# Fitting an antibody Fv to a biotin/lipoyl-binding carrier protein

How does an antibody grip a surface where a short hydrophobic stretch runs among acidic side chains and lysines? Covering the nonpolar atoms also takes water away from neighbouring charges and backbone groups, which then need new partners. The target posing this problem is a biotin/lipoyl-binding carrier protein from Micrococcaceae, or possibly one domain of it.

Target sequence: MAETIAADMGANVWKILVAPGDKVEEDDVFMILEAMKMEIPVTAEDSGTVLSIDVAEGDVVAPGQALIQFESE

Starting Fv: VH: EVQLVESGGGLVQPGGSLRLSCAASGFTLSDYWMHWVRQAPGKGLEWVARIYAEYGMTRYADSVKGRFTISADTSKNTAYLQMNSLRAEDTAVYYCARELDISGVPSIFFDYWGQGTLVTVSS VL: DIQMTQSPSSLSASVGDRVTITCRASQDISKYYGNSLAWYQQKPGKAPKLLIYWASTLQSGVPSRFSGSGSGTDFTLTISSLQPEDFATYYCQQGLESPFTFGQGTKVEIK

Predicted structure:
């Protein structure tokens, strides 16, 4: 099932830790966001495959903004 | 100057193990994705594994998943490839490579390579 | 997996010739944020050397006689005037998605 992983809050995209085609497991980190001087990991809730990445390192994202397209198992 | 130096290759029997090292100099290894890419004799290049050491992220090609483990020791600025359950088809020169760090979306290219270390899996 | 197919597998050419090598991806590798294709040169017993990334961007220190073009599934490496040091094997590589795959190589030999 394809789904969009979205930002929960406004943040800067600090480091992207996956590529399209990557197979991830529950709790694997997709990327690190930075907000309020804190690193905030964006993690997988389920195993699956990364389909595409909607942002670049250095982007500013808003709450609800798409980060990753993901196909959960 | 950026340098990558592989070591640890050699002759091993099927089912055996080897650990390869990739010593990096001229840059901080944990700031980059580091990769292993191999080349069987007379053949082309095959991506094997990648690690981003700062966050402990690893990924593997299907052909090696479950048998190989990529790791890093950031205090020694060195990446490793632990190879277990070796098979004849693992015979290759193993290169470590640094991912080109370019801003924008994650396209993966390799800007610096070591000279490689030969692994021969043979009875 | 994205398969990368190079053509020709080998060629013979003389110093000064214009050489063209093609690379075809089994699916569109330009579809997100640009051309996720690189070209590498490999001489016998040596590691590959990055020549071109983003299909057409020349890596620092690479002579301007090397150029790249193409998009989508079809890409070309051109050497405008072949020099003696250019006799090598050339590989294309897609950097869009895991596993990151290479073409089978094109060997350029002296005629």
């Amino acid at each position: 099932m394809a789904e969009t992983i979205a930002a929960d809050m406004g943040a800067n995209v600090w480091k992207i830790l996956v590529a399209p085609g990557d197979k991830v497991e529950e709790d694997d980190v997709f990327m690190i966001l930075e907000a309020m001087k804190m690193e905030i990991p964006v993690t997988a809730e389920d195993s699956g495959t990364v389909l595409s990445i909607d942002v670049a390192e250095g982007d500013v994202v808003a709450p609800g903004q798409a980060l990753i397209q993901f196909e959960s198992e | 100057e950026v340098q990558l130096v592989e070591s640890g290759g050699g002759l091993v029997q099927p089912g055996g193990s080897l650990r390869l090292s990739c010593a990096a100099s001229g840059f901080t290894l944990s700031d980059y994705w580091m990769h292993w890419v191999r080349q069987a004799p007379g053949k082309g290049l095959e991506w094997v594994a990648r690690i981003y050491a700062e966050y402990g992220m690893t990924r593997y090609a299907d052909s090696v998943k479950g048998r190989f483990t990529i790791s890093a020791d950031t205090s020694k600025n060195t990446a490793y490839l632990q190879m277990n359950s070796l098979r004849a088809e693992d015979t290759a020169v193993y290169y470590c490579a640094r991912e080109l760090d370019i801003s924008g979306v994650p396209s993966i290219f390799f800007d610096y390579w070591g000279q490689g270390t030969l692994v021969t899996v043979s009875s | 997996d994205i398969q990368m197919t190079q053509s020709p597998s080998s060629l013979s050419a003389s110093v000064g010739d214009r050489v063209t090598i093609t690379c075809r991806a089994s699916q569109d590798i330009s579809k997100y944020y640009g051309n996720s294709l690189a070209w590498y040169q490999q001489k016998p017993g040596k590691a590959p050397k990055l020549l071109i990334y983003w299909a057409s961007t020349l890596q620092s220190g690479v002579p301007s006689r090397f150029s790249g073009s193409g998009s989508g599934t079809d890409f070309t490496l051109t050497i405008s005037s072949l020099q003696p040091e250019d006799f090598a094997t050339y590989y294309c590589q897609q950097g869009l998605e895991s596993p990151f795959t290479f073409g089978q190589g094109t060997k350029v030999e002296i005629k």

All structures and changes in binding here are computed predictions, not laboratory measurements. Numbering is sequential along each chain, rather than by an antibody scheme. Binder residues are marked VH or VL, and unmarked residues belong to the target. Each candidate is made from the template, the best design so far.

## 1. VH W33Y

VH W33, in CDR-H1, rests against the target's L17. Relative to the template, the tyrosine variant probably binds far worse, and it is dropped. No reliable pose emerges, so the idea that the smaller ring covers L17 less well remains a guess.

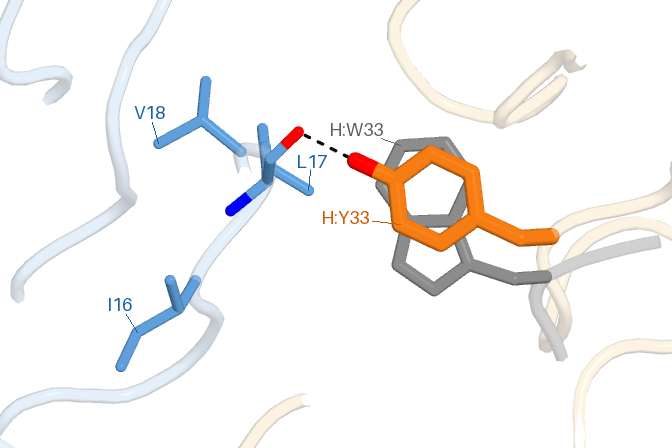
VH W33Y beside I16, L17 and V18, with the old side chain gray, the new one orange and target residues blue. The close-ups each come from a single predicted structure, whose polar contacts are dashed; only those that persist from model to model count as bonds in the text.

## 2. VH I108H

VH I108, in CDR-H3, has no consistent contact with the target. As far as predicted binding goes, histidine is beneficial, and this candidate becomes the template.

VH H108 lies against D22 and hydrogen-bonds to it, suggesting that a polar ring suits this carboxylate better than a hydrocarbon does. The pose also shifts, which may contribute. VH W33 trades its packing against L17 for a hydrogen bond to that residue's backbone, the backbone of VH D31 bonds to K15, and VH Y55 loses its bond to E39.

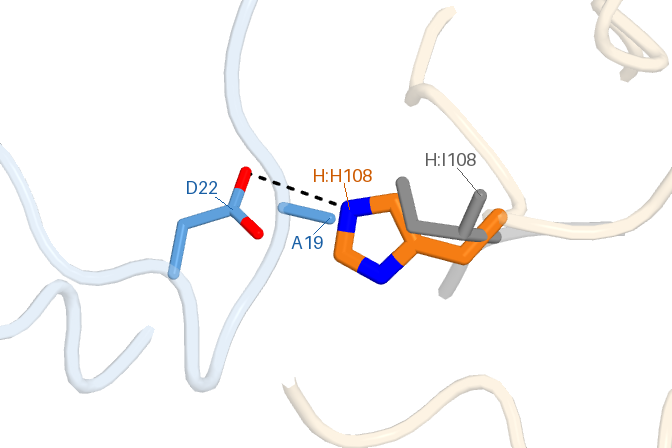
VH I108H near A19 and D22, with the old binder laid onto the new pose.

## 3. VH P106L

In the current pose, VH P106 of CDR-H3 sits against L17 and V18. The expected effect of leucine on affinity is detrimental, so the template stays. Leucine touches the same two residues, and VH M57 gains contact with L17, so the contacts do not explain the decline.

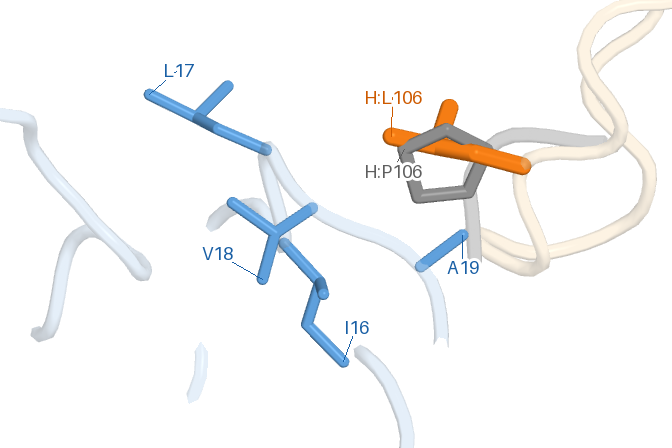
VH P106L alongside the target stretch from I16 to A19.

## 4. VH P106R with VL L96S

Arginine replaces the same proline over L17 and V18, while serine replaces VL L96, a CDR-L3 residue that only grazes P20 and G21. In the model, the double variant looks like a better binder than the template, and both mutations are carried forward.

VH R106 covers L17, V18 and A19 and hydrogen-bonds to the backbone of I16, while VH Y52 gains a bond to K15. Arginine's nonpolar stem and polar tip plausibly suit this stretch, despite the nearby positive charge of K15. VL S96 remains peripheral, but this comparison cannot divide the credit between the two mutations.

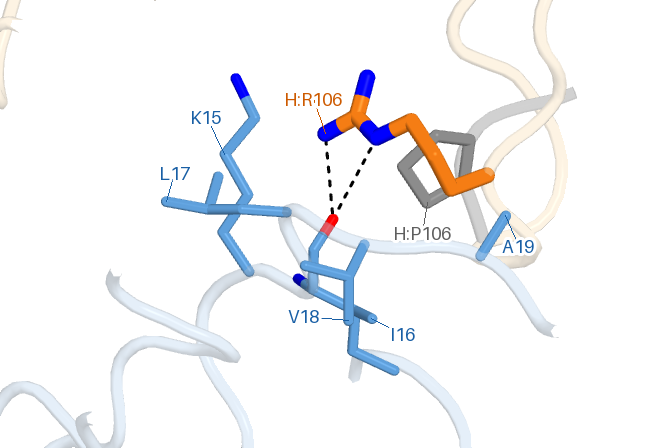
VH P106R with target residues K15 through A19.

## 5. VL Y32G

VL Y32, in CDR-L1, spreads across P20, G21, T49 and L51. For the glycine variant, predicted binding persists about unchanged, and the template is kept.

Glycine merely brushes P20. Elsewhere, the backbone of VH G104 gains a hydrogen bond to E57, and VH Y52 loses its bond to K15. Either the ring contributes little despite its many neighbours, or adjustments elsewhere make up for it.

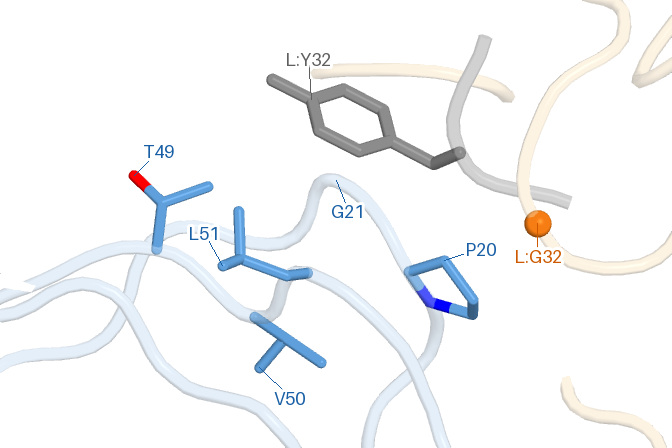
VL Y32G near P20, G21, T49, V50 and L51.

## 6. VL Y32L

Leucine now replaces that tyrosine over P20, G21, T49 and L51. Relative to the template, this candidate is predicted to bind worse and is set aside. Leucine finds no stable target contact, and VH H108 loses touch with A19. Since glycine is tolerated, the missing ring is an unlikely explanation by itself. A branched hydrophobe may simply fit poorly here.

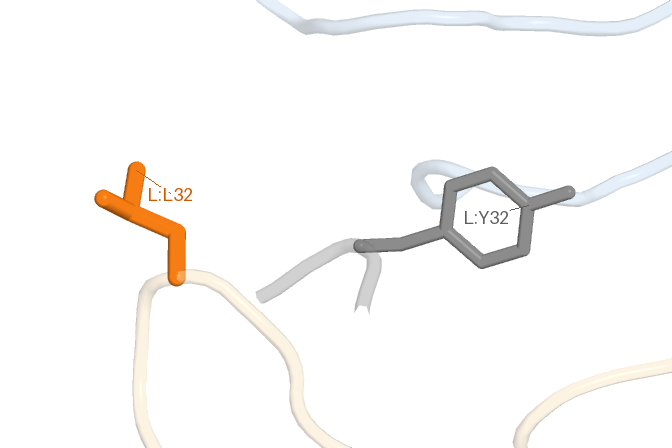
VL Y32L, with the old binder laid onto the new pose and no target residue close enough to draw.

## 7. VH R106Y

VH R106 bonds to the backbone of I16 and lies along L17, V18 and A19. As far as modelled binding goes, tyrosine is strongly detrimental, so arginine stays. Of those contacts only L17 survives, and VH H108 also loses A19. A rigid ring probably cannot follow the surface and reach the backbone as flexible arginine does.

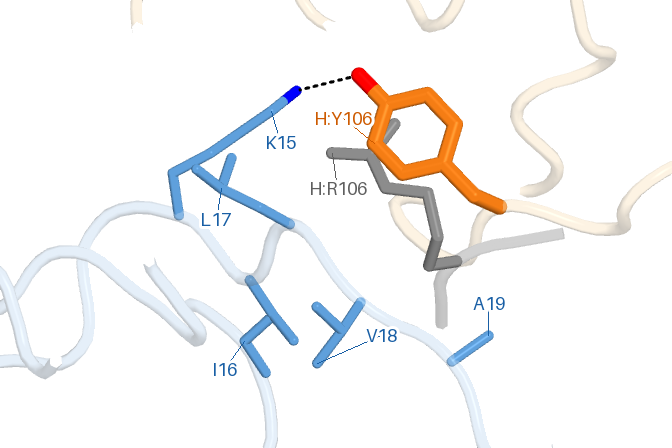
VH R106Y beside target residues K15 through A19.

## 8. VL E97Y

VL E97, in CDR-L3, makes only glancing contact with G21 and K23. The expected effect of tyrosine on affinity is detrimental, and the mutation is discarded.

The ring does settle against P20, and VL Y33 reaches A56. However, VH R59 loses its salt bridge with E25, and VH R106 leaves A19. The new packing may cost more across the interface than it gains locally.

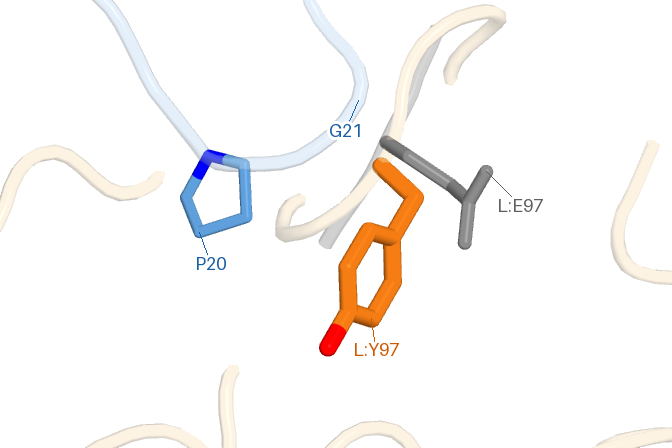
VL E97Y near P20 and G21, with the old binder superposed on the new pose.

## 9. VH R106A

Alanine cuts back the arginine that spans I16 to A19 and approaches K15. For this variant, binding is predicted to deteriorate, so the template stands.

VH A106 touches only V18. The bond to I16 disappears, as does the one between VH Y52 and K15. Together with the tyrosine result, this suggests that arginine's reach and hydrogen bonding outweigh any repulsion from K15.

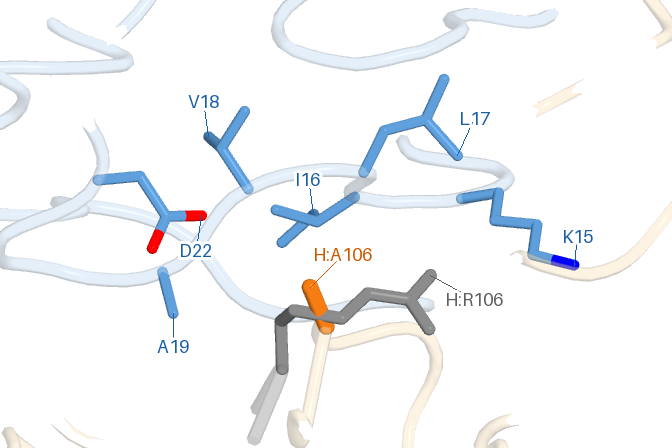
VH R106A with K15 through A19 and D22.

## 10. VH Y52V with VL Y32M

VH Y52, in CDR-H2, bonds to K15 and leans on L17, while VL Y32 covers P20, G21, T49 and L51. With valine and methionine in their places, the modelled variant looks like a far worse binder than the template, and neither mutation is kept.

Valine scarcely reaches L17, and methionine lies against D54. The pose shifts, breaking the hydrogen bonds from VH D31 to K15 and from VH W33 to L17, although VH E54 gains a salt bridge with K15. That rearrangement may explain the loss, but neither mutation can be blamed alone.

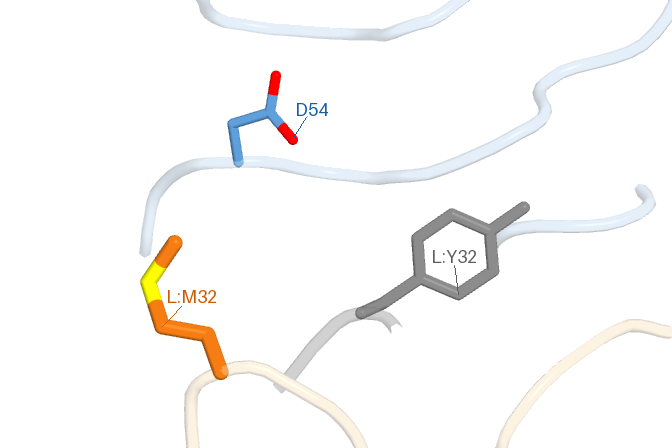
VL Y32M near D54, with the old binder laid onto the new pose.

## 11. VL Y32Q

The template still has VL Y32 against P20, G21, T49 and L51. For the glutamine variant, predicted binding improves, and it becomes the template.

VL Q32 touches P20 and S52 and hydrogen-bonds to the backbone of I53. The side chains of glycine, leucine and methionine cannot make such a bond, and tyrosine is not seen to, so an amide of suitable length is the likely advantage. Other changes may contribute: VH G104 bonds to E57 and VH Y55 reaches P41, while VH Y52 exchanges its bond to K15 for packing.

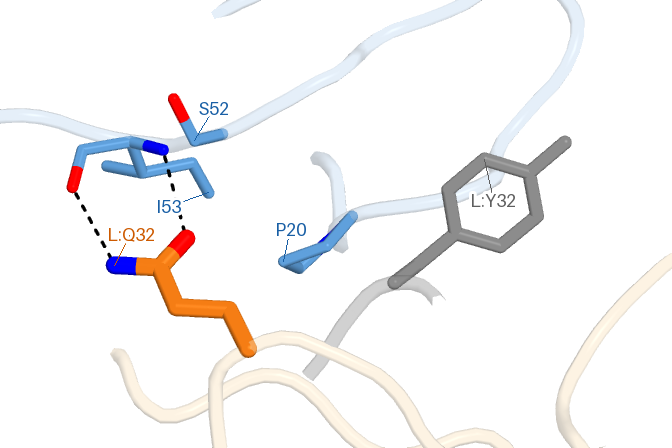
VL Y32Q with P20, S52 and I53, the old binder superposed on the new pose.

## 12. VH Y52K

VH Y52 now rests against K15 and L17. Relative to the template, the lysine variant is expected to bind about the same, and tyrosine is retained.

Lysine hardly contacts L17. K15 loses its hydrogen bond with VH D31 and its salt bridge with VH D101, but pairs with VH E54 instead. This exchange of partners may roughly balance out.

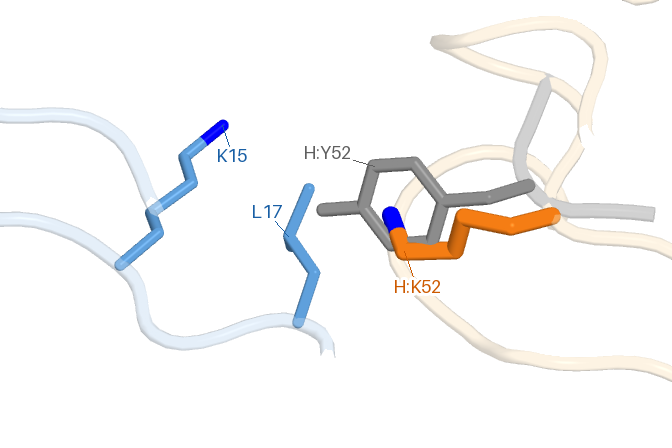
VH Y52K beside K15 and L17.

## 13. VH R59K

VH R59, in CDR-H2, touches E25 and forms a salt bridge with D28. As far as predicted binding goes, lysine is neutral, leaving the template unchanged. The bridge to D28 survives, while the E25 contact goes and VH M57 leaves L17. Preserving the positive charge is probably enough, though no uncharged replacement tests that idea.

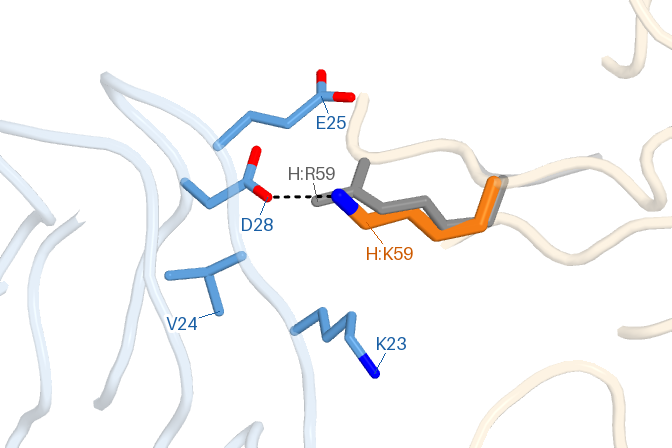
VH R59K near K23, V24, E25 and D28.

## 14. VH D31I

VH D31, in CDR-H1, hydrogen-bonds to K15 through its backbone. No clear effect on affinity is expected from isoleucine, and it is not adopted. The bond persists, presumably because it does not rely on the side chain. VH Y52 loses contact with K15 and VH G104 with E57, at no apparent net cost.

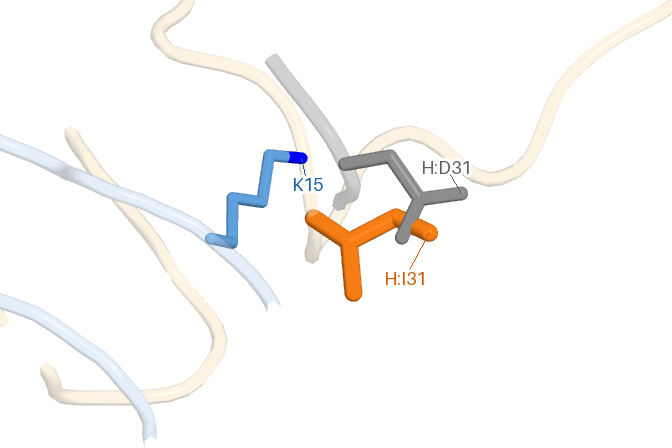
VH D31I beside K15.

## 15. VH S103Y

VH S103, in CDR-H3, just skims E57. In the prediction, the tyrosine variant looks like a worse binder than the template, so serine stays. The larger side chain still only skims E57, while VH Y52 loses K15 and VH Y55 loses P41. The ring may disturb the fit without adding a contact, though the contacts give only a weak explanation.

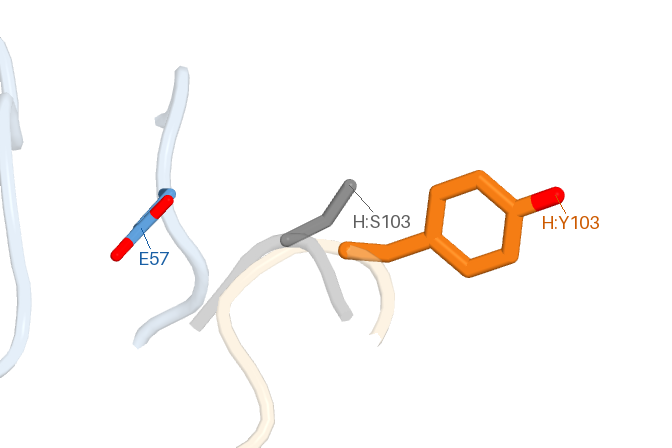
VH S103Y beside E57.

## The resulting design

The best design is candidate 11, which carries VH P106R, VH I108H, VL Y32Q and VL L96S. It is predicted to bind far better than the starting Fv, and its interface is modelled with confidence.

Final Fv: VH: EVQLVESGGGLVQPGGSLRLSCAASGFTLSDYWMHWVRQAPGKGLEWVARIYAEYGMTRYADSVKGRFTISADTSKNTAYLQMNSLRAEDTAVYYCARELDISGVRSHFFDYWGQGTLVTVSS VL: DIQMTQSPSSLSASVGDRVTITCRASQDISKQYGNSLAWYQQKPGKAPKLLIYWASTLQSGVPSRFSGSGSGTDFTLTISSLQPEDFATYYCQQGSESPFTFGQGTKVEIK

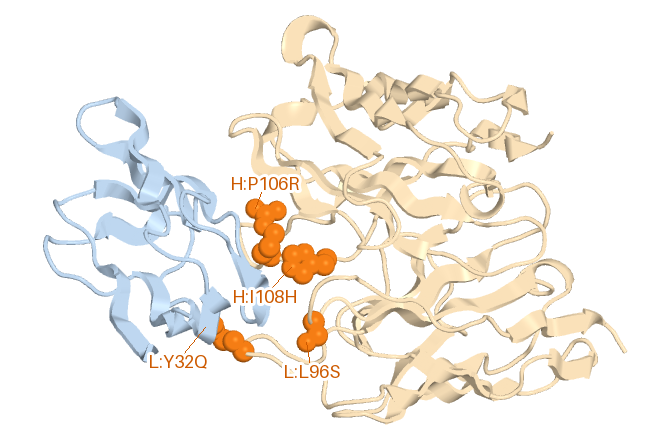
The final complex, with the target pale blue, the binder pale orange and side chains that differ from the start as orange spheres.

## What this target wants from a binder

The predictions favor covering the stretch from L17 to P20 while hydrogen-bonding to the polar groups around it. That means a long, flexible arginine at VH 106 to reach the backbone of I16, histidine at VH 108 to meet D22, and glutamine at VL 32 to reach the backbone of I53. They also favor keeping tryptophan at VH 33, where it bonds to the backbone of L17.

VH Y55 and VH M57 supply packing around V29, though neither is tested by mutation. Either arginine or lysine at VH 59 pairs with D28, VH 31 tolerates isoleucine, and VH 52 tolerates lysine. The separate value of VL L96S is unknown.

The predictions disfavor leucine, alanine or tyrosine at VH 106, leucine at VL 32, VH Y52V combined with VL Y32M, and tyrosine at the lightly engaged VL 97 and VH 103. At this site, a well-placed hydrogen bond appears to do more for modelled binding than added hydrophobic bulk.